User: Which surface of the target does this nanobody cover? The target is a DUF1344 domain-containing protein from Phyllobacteriaceae.

Target sequence: MRKYIAATAIVLALASVNGAFAKDLKATVKKVDALTSSVTLDSGQTVKLPAGVKAASLKAGDKVLVTYSTDAAGKTTVQSIKPSK

Starting nanobody: QVQLQESGGGLVQAGGSLRLSCVASGRISSDIVLVWFRQAPGKERKFVAAIISGSTKYAESVKGRFTISRDNAKNTVHLQMNSLKPEDTAVYYCHSEYYDRVGGYWGKGTQVTVSS

The two are predicted to dock like this:
Amino acid sequence: MRKYIAATAIVLALASVNGAFAKDLKATVKKVDALTSSVTLDSGQTVKLPAGVKAASLKAGDKVLVTYSTDAAGKTTVQSIKPSK
Amino acid sequence: QVQLQESGGGLVQAGGSLRLSCVASGRISSDIVLVWFRQAPGKERKFVAAIISGSTKYAESVKGRFTISRDNAKNTVHLQMNSLKPEDTAVYYCHSEYYDRVGGYWGKGTQVTVSS
Repeated sequence: MRKYIAATAIVLALASVNGAFAKDLKATVKKVDALTSSVTLDSGQTVKLPAGVKAASLKAGDKVLVTYSTDAAGKTTVQSIKPSK
Repeated sequence: QVQLQESGGGLVQAGGSLRLSCVASGRISSDIVLVWFRQAPGKERKFVAAIISGSTKYAESVKGRFTISRDNAKNTVHLQMNSLKPEDTAVYYCHSEYYDRVGGYWGKGTQVTVSS
């Protein structure tokens, strides 16, 4: 059974192999912007919603698990935003 | 919040050396991952070196010439760059993977120019 990783957990895959690594982050939704397909997290950070995640499925106060990846160029892509406890 | 500030860039002749520093301000834990990236003009940003807990990794193009090190007492990471080549000319960015921000934190960069 797959366990969700708390915001303090970091998985690092160094660039010399595939150049990408993924991390999970627990966050609370602060604001949703349907016009830009983006969400602002309680940290103040705004991220674009990934494919398959509708703005209407999120609201302020929702606790979410954000999975993102960082490639060998340092570019960040949000891969999923899912409900958290 | 964490802020990262690079320093130590400049103009140097090929074969010379520079020492870059990145100071992290704000709340820092001992498990912070620190990474150097660089972006040459007109090119994609690329990984240079990383340090986590004392383990280091280097891009192949800099192995043997660059050394990353960490001063935990000063919340500082250094990149010692020796035997510099014109191909090393780039803006060098400090990056931290910190668990409170999607994509971590980035410094504003410091320019390194290596003349032939």

Reply: The site spans a hydrophobic helical stretch near the N-terminus, several strands and a short loop, although the starting design has no reliable pose. All structures and binding effects here come from computation, not experiment. Numbering runs sequentially along each chain, with no antibody scheme. Every mutation is in the binder, and each mutant is built on and compared with the best design so far.

User: Is it true that K57R/V102W, in CDR2 and CDR3, would leave binding unaffected?

Reply: No, predicted binding would drop. Arginine keeps the charge and tryptophan adds bulk, but with neither design reliably placed, contacts cannot explain the loss.

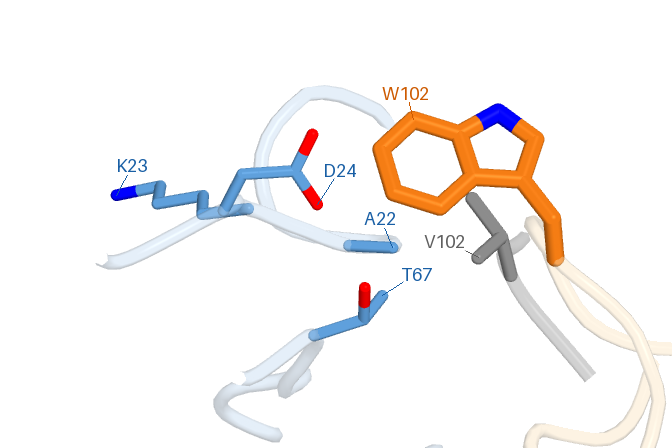
V102W near target Ala22, Lys23 and Asp24, with the old binder overlaid on the new pose (old side chain gray, new orange, target residues blue). Here and below, any dashes link polar atoms that lie close in one sampled model; the text counts only contacts that most of the models share.

User: Is binding diminished in the Y98F/G103K mutant, with both changes in CDR3?

Reply: Yes, the prediction is diminished binding. One mutation removes a hydroxyl and the other adds a long, charged side chain; the pose stays uncertain.

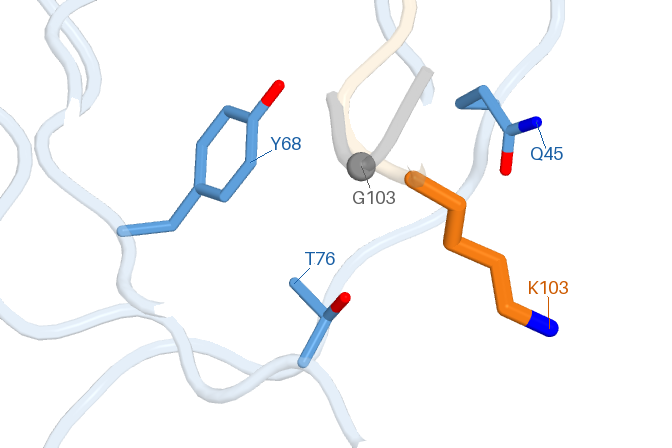
G103K with target Gln45, Tyr68 and Thr76.

User: Classify R101K/G103F, also in CDR3, as affinity-enhancing, affinity-reducing or neutral.

Reply: Affinity-reducing, as modelled. Again there is no dependable pose to interpret, and the starting design stays.

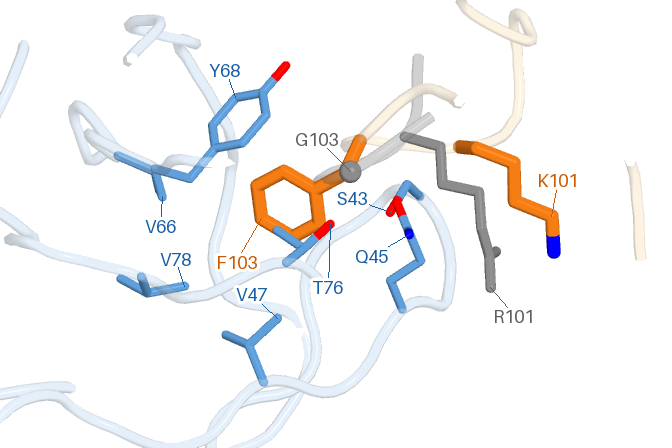
R101K/G103F with target Gln45, Val47, Tyr68 and Thr76.

User: How's binding affected by V33L/Y99D, in CDR1 and CDR3?

Reply: Positively, in the prediction, so both mutations carry forward. A pose emerges, with binder Leu33 against target Phe21 and binder Asp99 grazing target Lys23 and Leu25. Leucine's extra reach may help it meet the aromatic ring, though aspartate could contribute too.

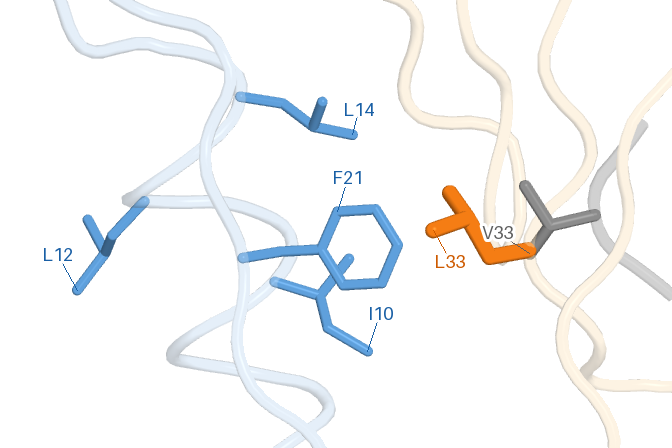
V33L with target Ile10, Leu12, Leu14 and Phe21.

User: Would L33V/Y98F be a step backward? Binder Leu33 rests on target Phe21, and binder Tyr98 brushes target Lys23 and Leu25.

Reply: Yes, predicted binding worsens. Valine only skims target Ala7 and Val11, and phenylalanine only Lys23. A new salt bridge from binder Asp99 to target Arg2 does not compensate. Losing the Phe21 contact is a plausible cause.

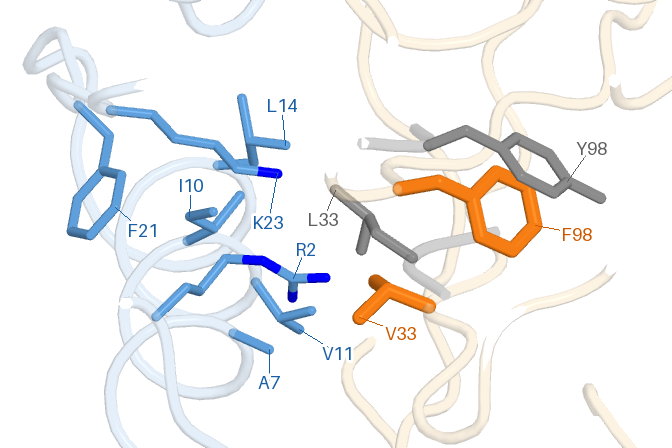
L33V/Y98F with target Ala7, Val11, Phe21 and Lys23.

User: Could you tell me whether S30D/E97L damages the interface? Binder Ser30 has no stable contact; Glu97, in CDR3, lies against target Phe21, Lys23 and Tyr68, hydrogen-bonding to the tyrosine.

Reply: No, it is predicted to benefit binding, and both mutations are kept. Leucine retains that packing without the hydrogen bond, while Asp30 stays clear of the target. Binder Phe47 and Ala50 join in on target Phe21, and binder Tyr98 gains a backbone hydrogen bond to target Tyr68. A nonpolar side chain probably sits more easily among these rings than a carboxylate.

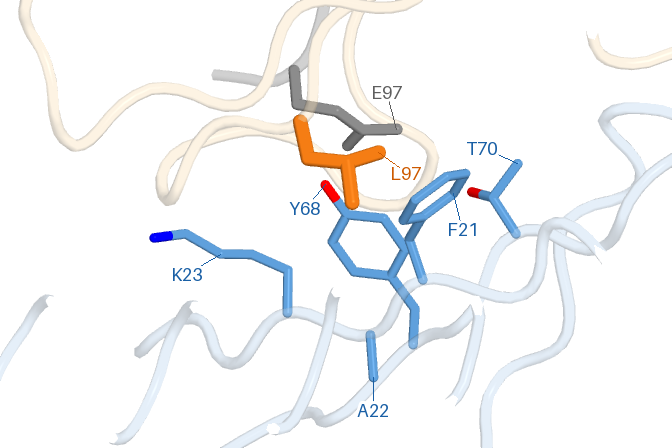
E97L with target Phe21, Lys23, Tyr68 and Thr70.

User: Is it true that L97K/D100V would leave binding unaffected? Binder Leu97 has the packing just described, and Asp100 grazes target Leu25 and Ser43.

Reply: No, predicted binding would fall sharply, with no reliable pose left. Putting a charge between aromatic rings, near the target's own Lys23, may be costly, although losing the aspartate could also matter.

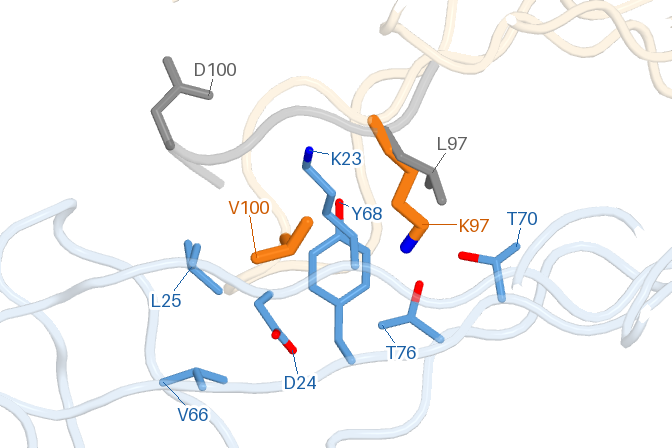
L97K/D100V overlaid on the earlier design's pose, with target Lys23, Leu25 and Tyr68.

User: Is binding diminished with Y98F/D100F? Binder Tyr98 makes its backbone bond to target Tyr68, and Asp100 has only those light contacts.

Reply: Yes, greatly diminished in the model, and the pose becomes uncertain. Phenylalanine could still make a backbone bond, so contacts offer little explanation. Both hydrophobic replacements of binder Asp100 accompany large losses, hinting that it supports the loop's shape or solvation.

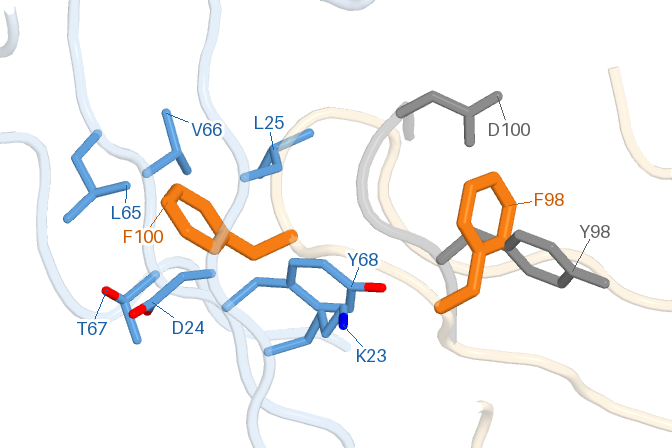
Y98F/D100F overlaid on the earlier design's pose, with target Lys23, Leu25 and Tyr68.

User: How would you classify A50M/S55T, in CDR2? Binder Ala50 touches target Phe21, and Ser55 has no lasting contact.

Reply: Neutral by prediction, so neither is adopted. Methionine still meets Phe21, and threonine stays free. Binder Asp99 gains a salt bridge to target Lys23, but binder Phe47 leaves Phe21, and binder Tyr98 and Arg101 lose their backbone bonds to target Tyr68. The changes may offset each other.

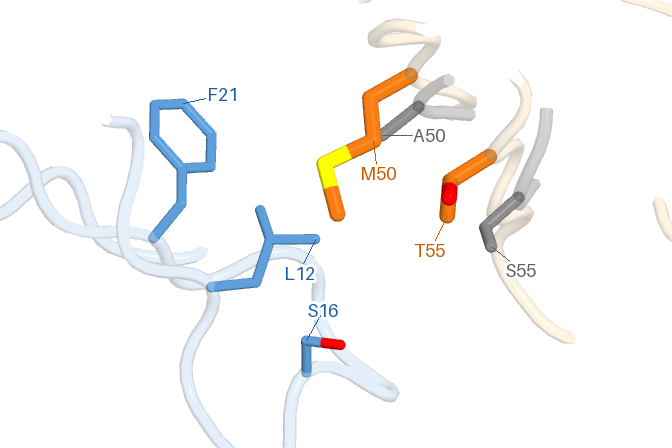
A50M/S55T with target Leu12, Ser16 and Phe21.

User: How's binding affected by I52L/G103P? Binder Ile52, in CDR2, has no consistent contact, while Gly103 lightly touches target Tyr68 and Thr76.

Reply: Very negatively, according to the prediction, with no trustworthy pose. Proline restricts the backbone and might distort CDR3, but its effect cannot be separated from leucine's.

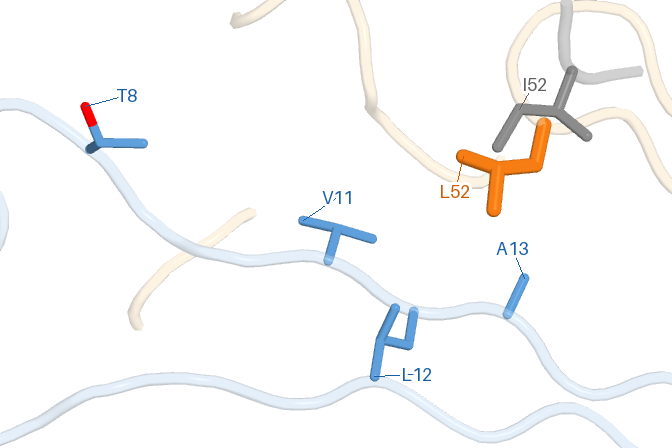
I52L with target Thr8, Val11, Leu12 and Ala13.

User: Would S55D/G103S be a step backward? Binder Ser55 is still free of the target, and Gly103 sits by target Tyr68 and Thr76.

Reply: Yes, predicted binding worsens greatly and the pose is no longer dependable. Serine is small, so this spot may need glycine's flexibility or lack of a side chain. The new charge in CDR2 is another suspect.

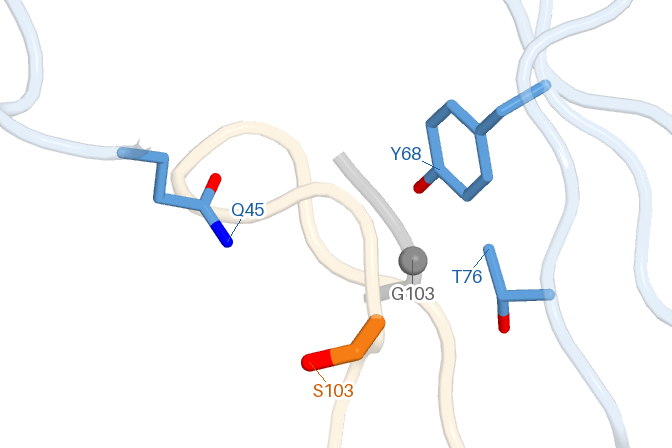
G103S with target Gln45, Tyr68 and Thr76.

User: Can you tell me whether L97E/D99N damages the interface? Binder Leu97 contacts target Phe21, Lys23 and Tyr68; Asp99 skims target Lys23, Asp24 and Leu25.

Reply: Yes, binding likely suffers in the model. Glutamate hydrogen-bonds to target Tyr68 and asparagine to Lys23, yet binder Val35, Phe47 and Ala50 all come off target Phe21. The new polar bonds seem a poor trade for that hydrophobic cluster.

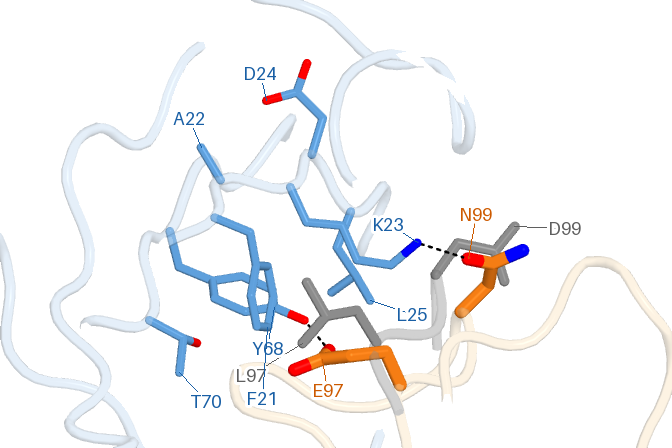
L97E/D99N with target Phe21, Lys23, Asp24 and Tyr68.

User: Is it true that I32T/Y98R would leave binding unaffected? Binder Ile32, in CDR1, has no regular contact, and Tyr98 bonds to target Tyr68 through the backbone.

Reply: No, predicted binding would rise, making this the best design so far. Arginine keeps the backbone bond, and threonine stays off the target. Binder Phe37 and His95 now pack on target Thr70, with the histidine also hydrogen-bonding to it. The benefit looks indirect, perhaps a shift in how the binder sits.

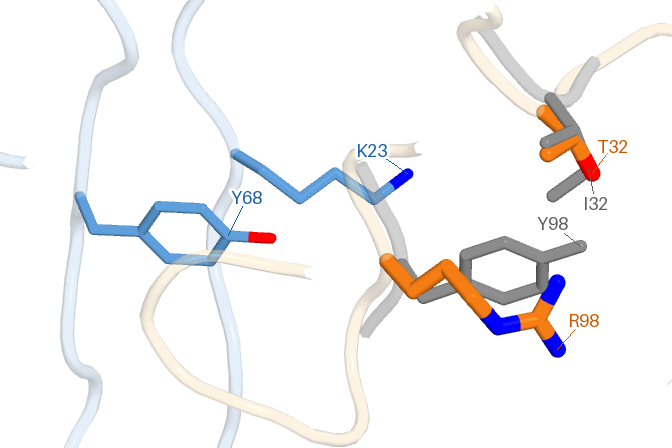
I32T/Y98R with target Lys23 and Tyr68.

User: Is binding diminished with T56D/D99F? Binder Thr56, in CDR2, brushes target Leu14, and Asp99 skims target Lys23, Asp24 and Leu25.

Reply: Yes, the computed loss is large. The new aspartate makes no stable contact, and phenylalanine merely grazes target Lys23 and Leu25. Binder Phe37 and Leu97 leave target Thr70, and binder His95 loses its hydrogen bond there, which may account for the drop.

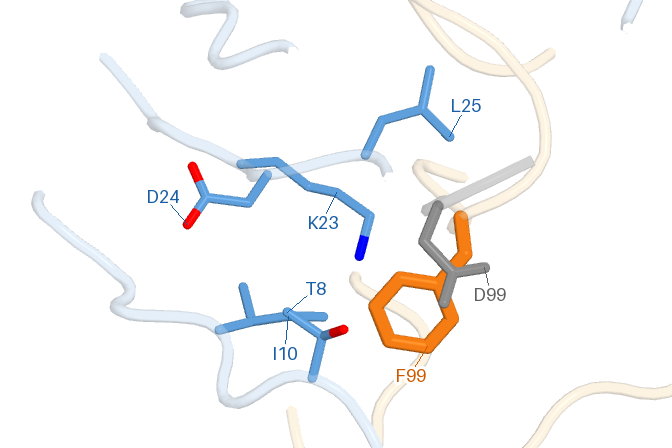
D99F with target Lys23, Asp24 and Leu25.

User: Classify G54S/K57M, in CDR2. Binder Gly54 has no lasting contact, and Lys57 lies against target Leu14.

Reply: Neutral, as predicted, and not carried forward. Serine stays clear, while methionine spreads over target Val11, Leu14, Ala15 and Phe21. Binder Ile52 loses target Ile10, however, so packing may simply be redistributed.

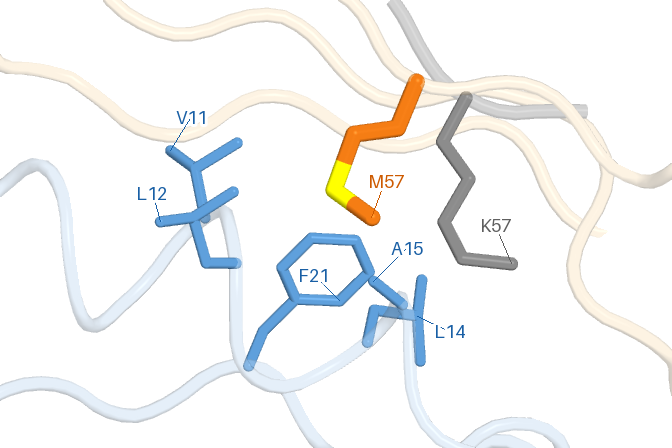
K57M with target Val11, Leu14, Ala15 and Phe21.

User: How's binding affected by S53G/K57M? Binder Ser53 just reaches target Ile10, and Lys57 rests on target Leu14.

Reply: It isn't, really, in the prediction. Glycine gives up the light contact, methionine meets target Val11, Leu12, Ala13 and Phe21, and binder Ile52 again leaves target Ile10. Methionine's changing partners suggest a loosely defined fit along the helix.

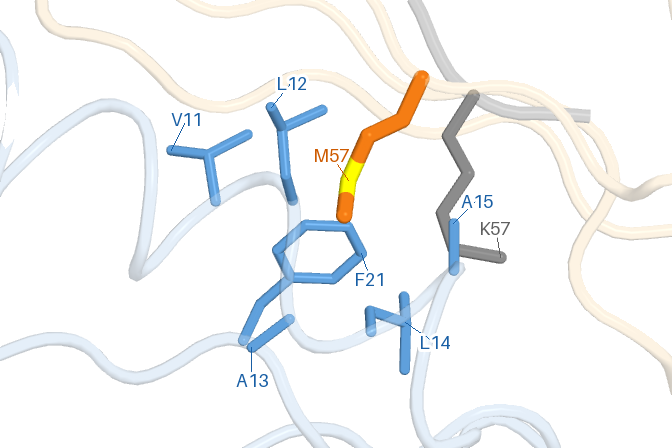
K57M with target Val11, Leu12, Ala13 and Phe21.

User: Would G54S/K57F be a step backward, starting again from the free Gly54 and from Lys57 on target Leu14?

Reply: No, the prediction is more like standing still, so the design is unchanged. Serine remains free, and phenylalanine settles on target Phe21 instead. Lysine's carbon chain may already supply all the packing that is useful here.

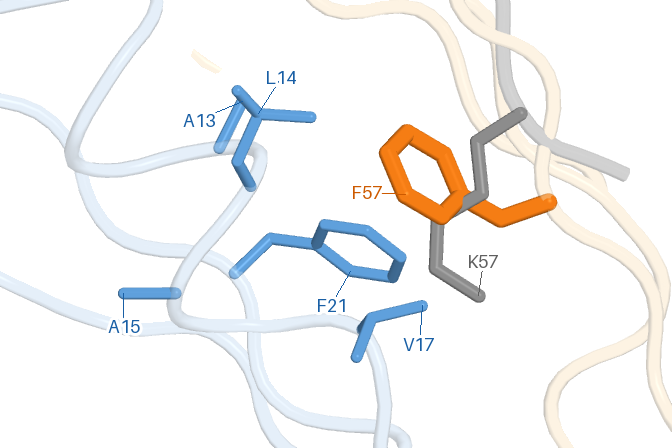
K57F with target Leu14, Ala15, Val17 and Phe21.

User: Could you tell me whether S55F/G103W damages the interface? Binder Ser55 now grazes target Ile10, Val11 and Leu14, and Gly103 grazes target Tyr68 and Thr76.

Reply: Yes, predicted binding suffers badly, leaving no reliable pose. Either ring could crowd the interface. Every mutant replacing binder Gly103 has lost ground, whatever the side chain, though always alongside another mutation.

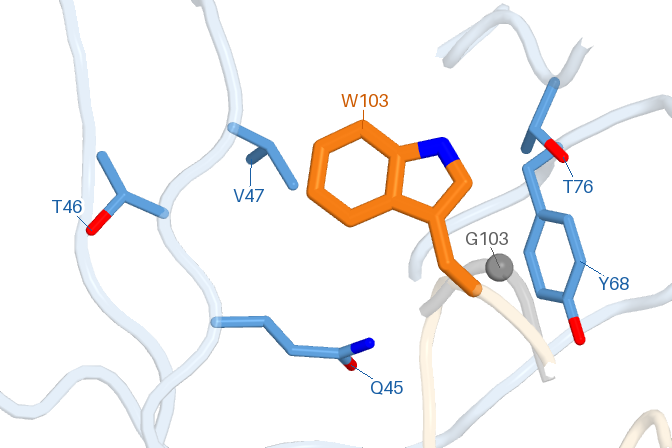
G103W with target Gln45, Val47, Tyr68 and Thr76.

User: Is it true that R101K/V102L would leave binding unaffected? Binder Arg101 packs on target Gln45 and makes a backbone bond to Tyr68. Binder Val102 sits among target Leu25, Val47 and Tyr68, with a backbone bond to Gln45.

Reply: No, predicted binding would drop steeply. Both backbone bonds survive and leucine additionally reaches target Val78, but lysine loses the Gln45 packing, and binder His95 stops packing on target Thr70. These small changes explain the size of the loss poorly; the loop may need a very exact fit.

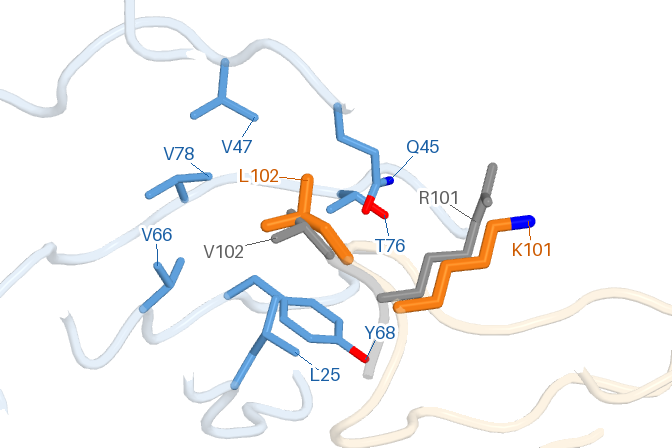
R101K/V102L with target Leu25, Gln45, Val47, Tyr68 and Val78.

User: Which design comes out best overall?

Reply: The one carrying S30D/I32T/V33L/E97L/Y98R/Y99D. Its predicted binding is far better than the starting design's, with moderate confidence in the interface.

Final sequence: QVQLQESGGGLVQAGGSLRLSCVASGRISDDTLLVWFRQAPGKERKFVAAIISGSTKYAESVKGRFTISRDNAKNTVHLQMNSLKPEDTAVYYCHSLRDDRVGGYWGKGTQVTVSS

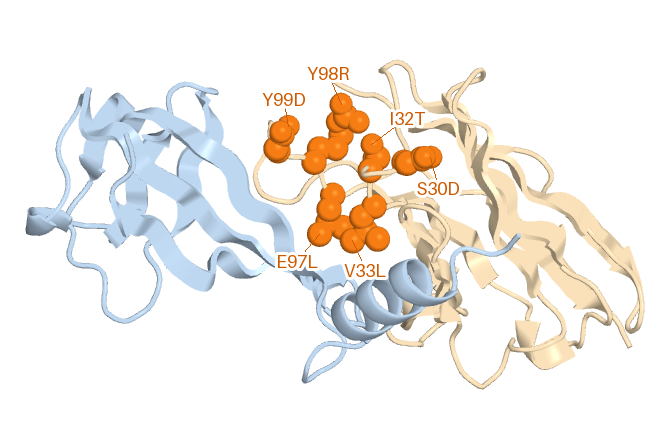
The whole final complex, with the target pale blue, the binder pale orange and side chains that differ from the start as orange spheres.

User: So what does this target want from a binder?

Reply: The predictions favor a hydrophobic cluster around target Phe21, formed by binder Leu33, Val35, Phe47, Ala50 and Leu97. Leucine at 33 and 97 has the best support, although mutations come in pairs, so individual credit is inferred.

They also favor a CDR3 whose backbone hydrogen-bonds to target Tyr68 through binder Arg98, Arg101 and Gly104, with compact Val102 against target Leu25 and Val47. Binder His95 supplies a polar partner for target Thr70, while the framework aromatics Phe37, Phe47 and Trp106 cover the stretch from target Thr70 to Gly74. Binder position 57, facing the helix, accepts lysine, methionine or phenylalanine with little predicted difference.

The predictions argue against a charge at binder position 97, hydrophobic replacements for Asp99 or Asp100, any replacement of Gly103, and even conservative changes to Arg101 and Val102 together.